Interviewer: The target is a CRISPR-associated protein from Eubacteriales, with this sequence: MNFINLSNHPSSGWGEEQKQAAKQWGTIIDYPFPEVNAQSSTQNIKELAETIVISVLKKNPSAIMCQGEMTLTYQLVKLFKEKGLTVLAACSERKISETILPDGTYQKKAVFQFVKFREY

The starting nanobody is: EVQLVESGGGLVQPGGSLRLSCAASGFTLDFGVMSWVRQAPGKGLEWVAVIQLVFGETDYVDSVKGRFTISRDNAKKSLYLQMNSLRAEDTAVYYCARLKVLLESIRYAILVRGQGTLVTVSS

Designer: Every structure here is modeled, and every verdict on binding is a prediction drawn from those models rather than a measurement.

Interviewer: With residues numbered sequentially along each chain, the first step is V101->N in the binder's CDR3. How does it fare?

Designer: It ranks worse than the start. Valine rests against E50 and I54 on a target helix, whereas the asparagine variant cannot be placed on the target with confidence. A polar amide is probably a poor partner for the hydrocarbon side chain of I54, so the valine stays.

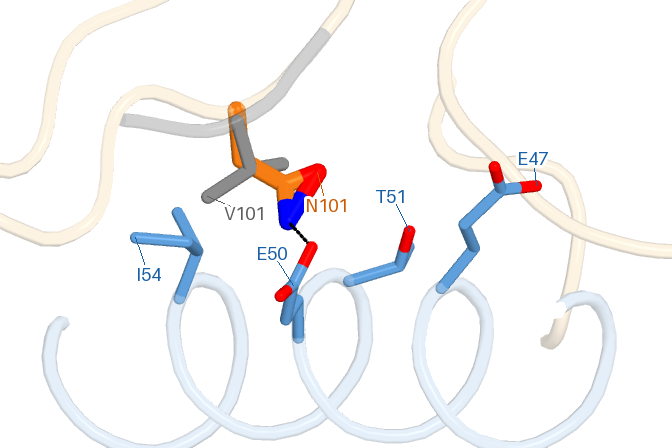
V101->N beside target E47, E50, T51 and I54, with the old side chain in gray, the new one in orange and target residues in blue. Dashes in these pictures mark polar contacts in a single prediction; the text follows the consensus of the predictions, so the two can differ.

Interviewer: What about I106->G, in the same loop?

Designer: Computed binding goes down. The binder's isoleucine also leans on target I54, and with glycine no reliable bound arrangement emerges. Removing the side chain may both uncover that nonpolar surface and loosen the loop. The start remains the best design so far.

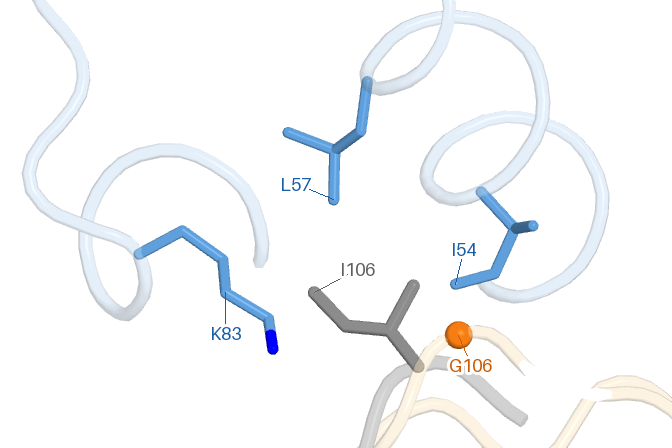
I106->G with target I54, L57 and K83.

Interviewer: In CDR2, what does E57->S do?

Designer: It is expected to reduce affinity. The glutamate hydrogen-bonds to target S55 and forms a salt bridge with target K59. Serine is uncharged and likely too short to take over those roles, although its variant is modeled too uncertainly to show contacts. The edit is dropped.

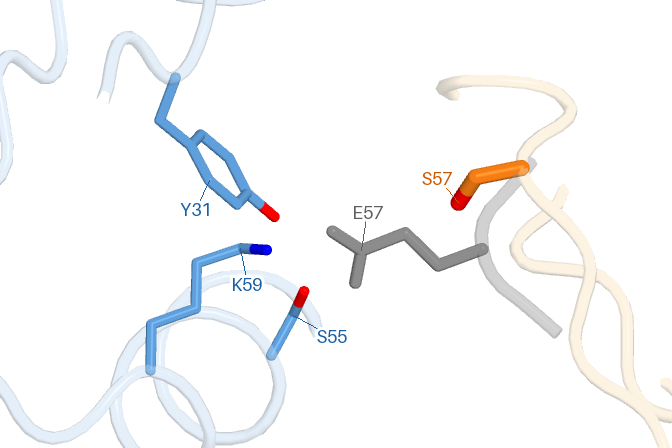
E57->S near target Y31, S55 and K59.

Interviewer: And F55->Y, also in CDR2?

Designer: That ranks far better and becomes the best design so far. Phenylalanine lies against target Y31, P32 and P34. Tyrosine keeps Y31 and P32, trades P34 for target I52, and hydrogen-bonds to the backbone of P32. Nearby, binder Q52 gains contact with target S55, and binder V54 with target T51. The added hydroxyl plausibly anchors the ring to the target strand and helps seat the loop against the helix.

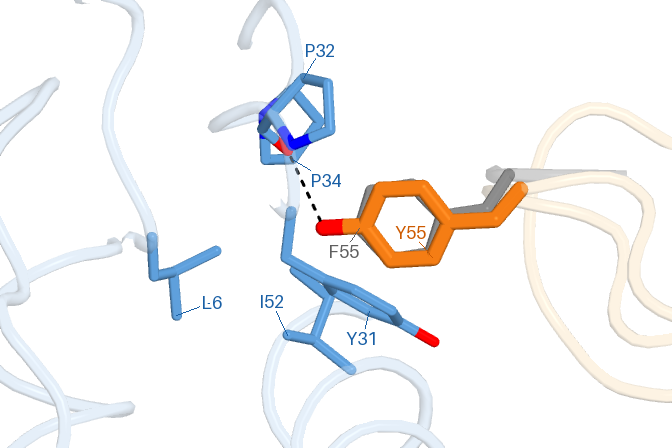
F55->Y among target L6, Y31, P32, P34 and I52.

Interviewer: With that tyrosine carried forward, how does F31->T in CDR1 compare?

Designer: It ranks about the same and is not kept. Phenylalanine covers target N44, E47 and L48, while threonine only grazes L48, and binder V54 loses touch with target T51. Those contacts apparently contribute little, however substantial they look.

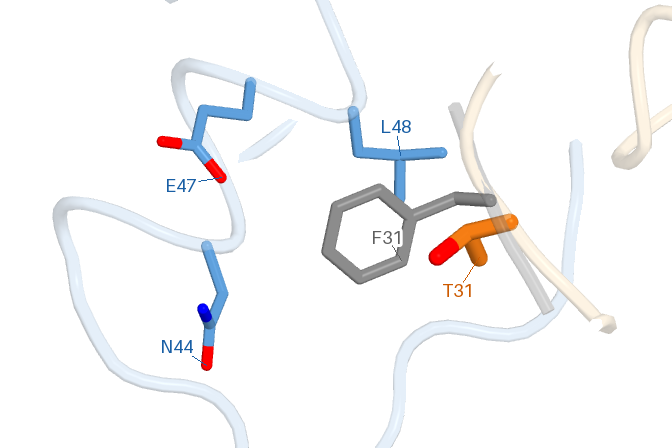
F31->T alongside target N44, E47 and L48.

Interviewer: Back in CDR2, what happens with V54->F?

Designer: Computed binding goes down sharply. Valine nestles among target P34, T51 and I52, and the phenylalanine variant has no dependable placement. The space between the target's loop and helix is probably too tight for an aromatic ring, so valine stays.

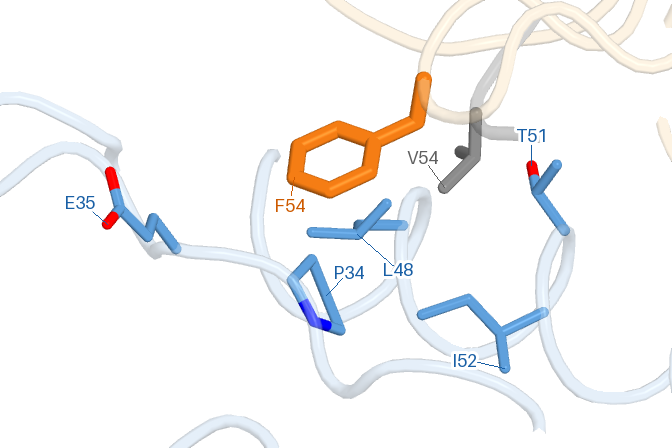
V54->F with target P34, E35, L48, T51 and I52.

Interviewer: How does Y108->W in CDR3 turn out?

Designer: It ranks worse, and tyrosine is retained. In the best design so far, that tyrosine touches target I54 and hydrogen-bonds to target K58. Tryptophan still meets I54 but gives up the bond, and binder Q52 loses contact with target S55. The cost could come from those losses or from accommodating a larger ring.

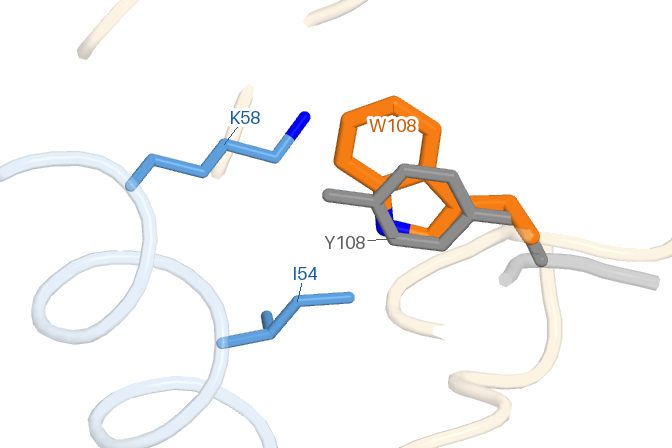
Y108->W beside target I54 and K58.

Interviewer: Returning to binder position 101, what does V101->I give?

Designer: It is expected to enhance affinity, and it is carried forward. Isoleucine keeps valine's contacts with target E50 and I54 and also reaches target T51. Taken with the asparagine result, this suggests that the site favors a nonpolar side chain and has room for an extra carbon.

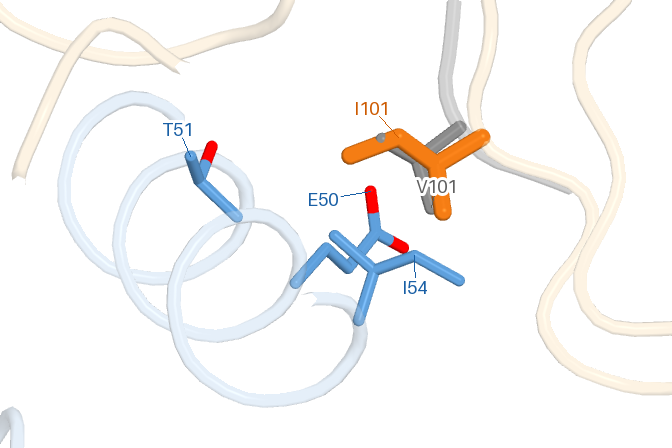
V101->I against target E50, T51 and I54.

Interviewer: On that design, what is the effect of I106->V?

Designer: Computed binding holds about level, so isoleucine stays. Both side chains touch target I54. Since glycine ranks worse here, the position seems to need some nonpolar bulk or backbone restraint, and valine supplies enough.

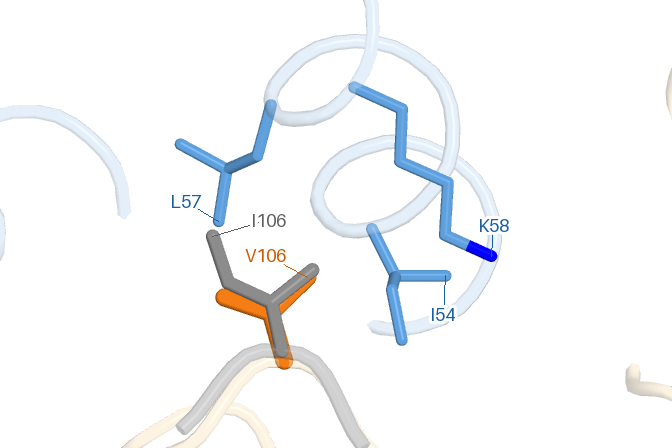
I106->V near target I54, L57 and K58.

Interviewer: What about Q52->N in CDR2?

Designer: The design ranks better, making it the new best design so far. Glutamine hydrogen-bonds to the backbone of target T51 and presses against T51 and S55. Asparagine keeps just the hydrogen bond. Meanwhile, binder Y55 gains contact with target S55, and binder E57 stops resting against target Y31. The shorter amide may leave the tyrosine more room, though the contacts alone do not clearly explain the gain.

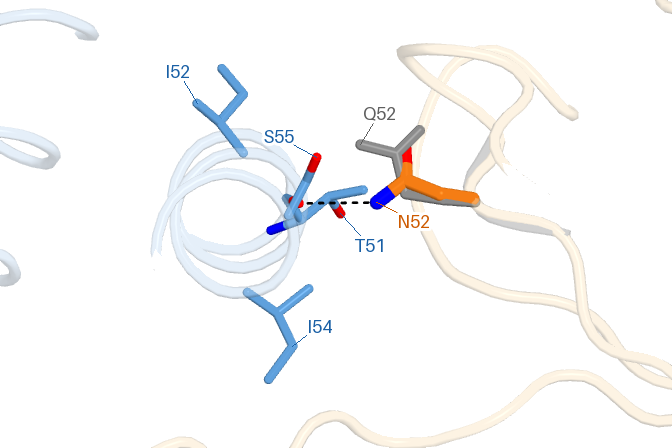
Q52->N with target T51, I52, I54 and S55.

Interviewer: And N52->G at that same position?

Designer: That is expected to reduce affinity greatly. The hydrogen bond to the backbone of target T51 disappears, and glycine makes no lasting contact. Binder E57 also loses a hydrogen bond to target Y31, while binder V54 picks up target I52. Both amides tried here bond to the T51 backbone, so that link looks important for holding CDR2 in place. Asparagine stays.

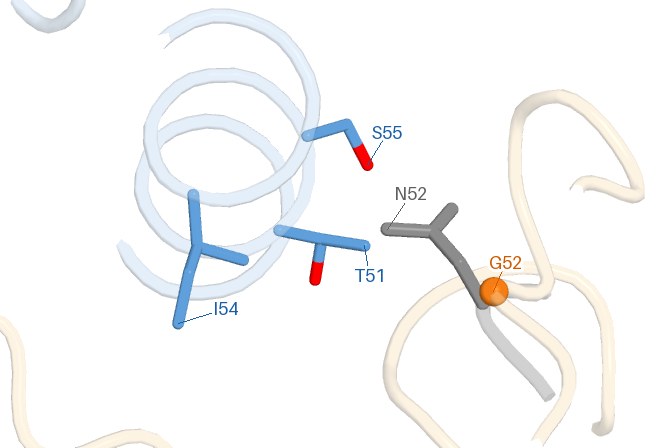
N52->G beside target T51, I54 and S55.

Interviewer: How does Y55->P compare?

Designer: It ranks far worse and is discarded. Proline still touches target Y31 and S55, but loses target I52 and the hydrogen bond to the P32 backbone. The effects spread: the backbone of binder G32 no longer bonds to target T51, and binder V54 shifts from T51 to target L48 and I52. Binder E57 swaps its bond to target Y31 for a salt bridge with target K59. Proline lacks the aromatic ring and hydroxyl, and its constrained backbone may also reshape the loop.

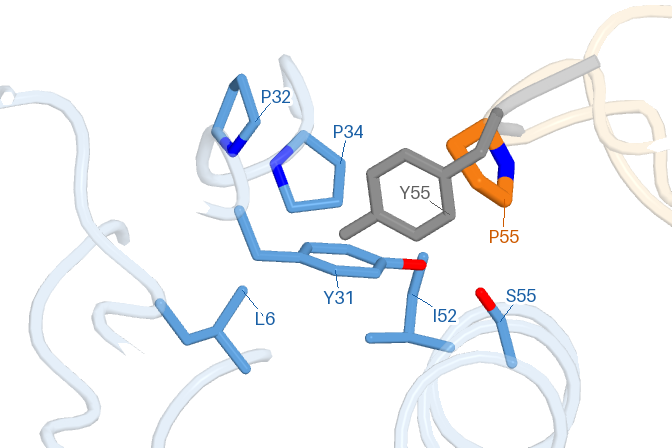
Y55->P among target L6, Y31, P32, P34, I52 and S55.

Interviewer: Over in CDR3, what does Y108->L do?

Designer: Predicted affinity is essentially unchanged, so tyrosine remains. Leucine keeps the contact with target I54 but cannot hydrogen-bond to target K58, and binder I106 slips off I54. The K58 bond therefore looks dispensable. Tryptophan's poorer ranking may have more to do with bulk, although that comparison uses an earlier design.

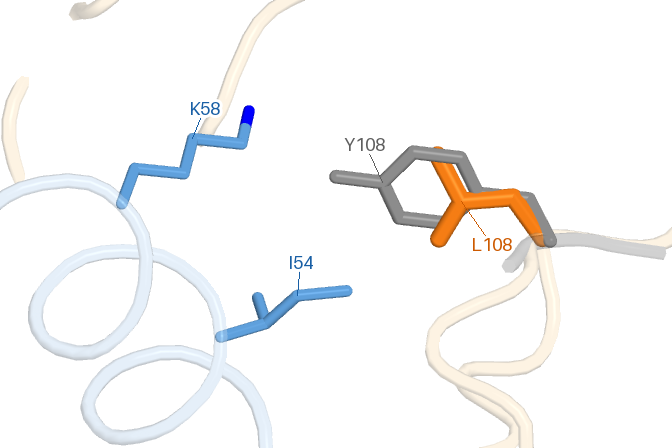
Y108->L alongside target I54 and K58.

Interviewer: What happens with L103->D in the same loop?

Designer: Computed binding goes down a long way. Leucine sits among target E50, V53, I54 and L79, where two helices meet, and its backbone hydrogen-bonds to target K83. Aspartate merely brushes K83. Binder I106 also loses target I54, and binder Y108 its bond to target K58. A negative charge is probably unwelcome on this largely nonpolar patch, especially beside the acidic E50. Leucine is kept.

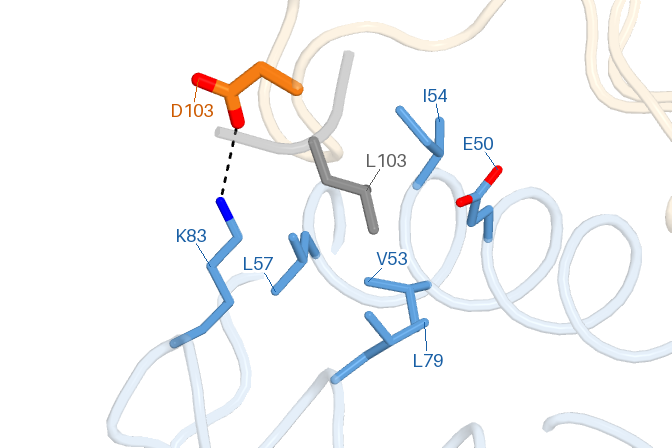
L103->D with target E50, V53, I54, L57, L79 and K83.

Interviewer: And L103->M?

Designer: It ranks about level with leucine and is not adopted. Methionine retains target E50 and V53 and the backbone bond to K83, but not I54 or L79. Binder I106 gains contact with target K83, and binder Y108 loses its bond to target K58. Hydrophobic character seems to matter more here than exact shape.

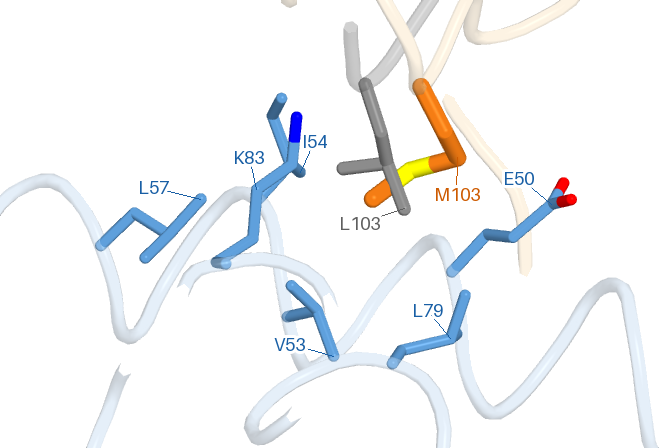
L103->M amid target E50, V53, I54, L57, L79 and K83.

Interviewer: Next door on the binder, how does E104->S fare?

Designer: Computed binding hardly moves, and glutamate stays. Either residue only skims target K83, which suggests that the glutamate's charge gains little from the nearby lysine.

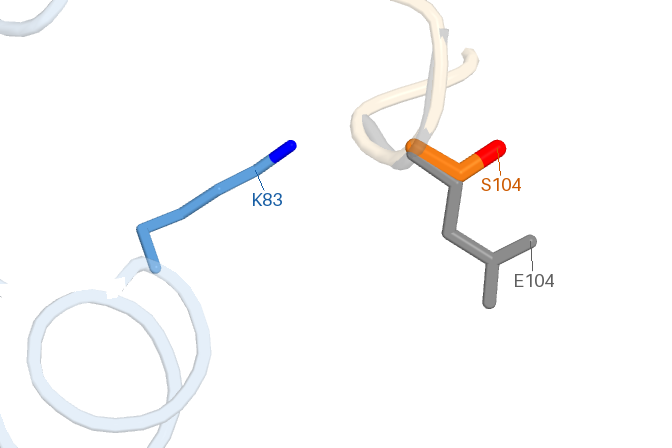
E104->S near target K83.

Interviewer: What about L102->I, also in CDR3?

Designer: The ranking is about the same, so leucine is retained. Neither side chain makes persistent contact with the target, which fits a neutral result for so conservative a swap.

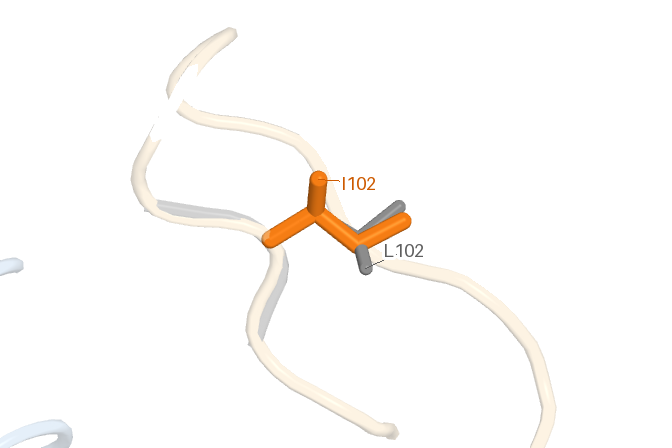
L102->I, with no target residue close enough to be drawn.

Interviewer: Which design is best overall?

Designer: The one carrying Q52->N/F55->Y/V101->I. It ranks far better than the start, and its interface is predicted with confidence. Its sequence is: EVQLVESGGGLVQPGGSLRLSCAASGFTLDFGVMSWVRQAPGKGLEWVAVINLVYGETDYVDSVKGRFTISRDNAKKSLYLQMNSLRAEDTAVYYCARLKILLESIRYAILVRGQGTLVTVSS

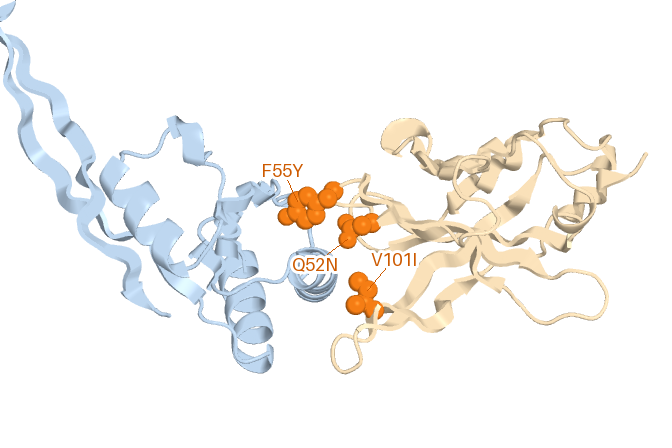
The whole final complex, with the target in pale blue, the binder in pale orange and the side chains changed by Q52->N/F55->Y/V101->I as orange spheres.

Interviewer: So what does this target want from a binder?

Designer: The predictions favor a closely fitted CDR2 that hydrogen-bonds to the target's backbone. That means tyrosine at binder position 55, reaching target P32, and an amide at 52, preferably asparagine, reaching target T51. A compact valine suits binder position 54, and glutamate at 57 supplies polar links to target Y31 and S55.

In CDR3, they favor nonpolar side chains over the helical surface around target I54: isoleucine at binder position 101, leucine or methionine at 103, isoleucine or valine at 106, and tyrosine or leucine at 108. Binder positions 31, 102 and 104 tolerate the substitutions tried.

They weigh most heavily against glycine at binder position 52, phenylalanine at 54, proline at 55 and aspartate at 103. They also disfavor serine at 57, asparagine at 101, glycine at 106 and tryptophan at 108. Overall, the predictions favor keeping the bonds to the target's backbone and covering its nonpolar patch without crowding it.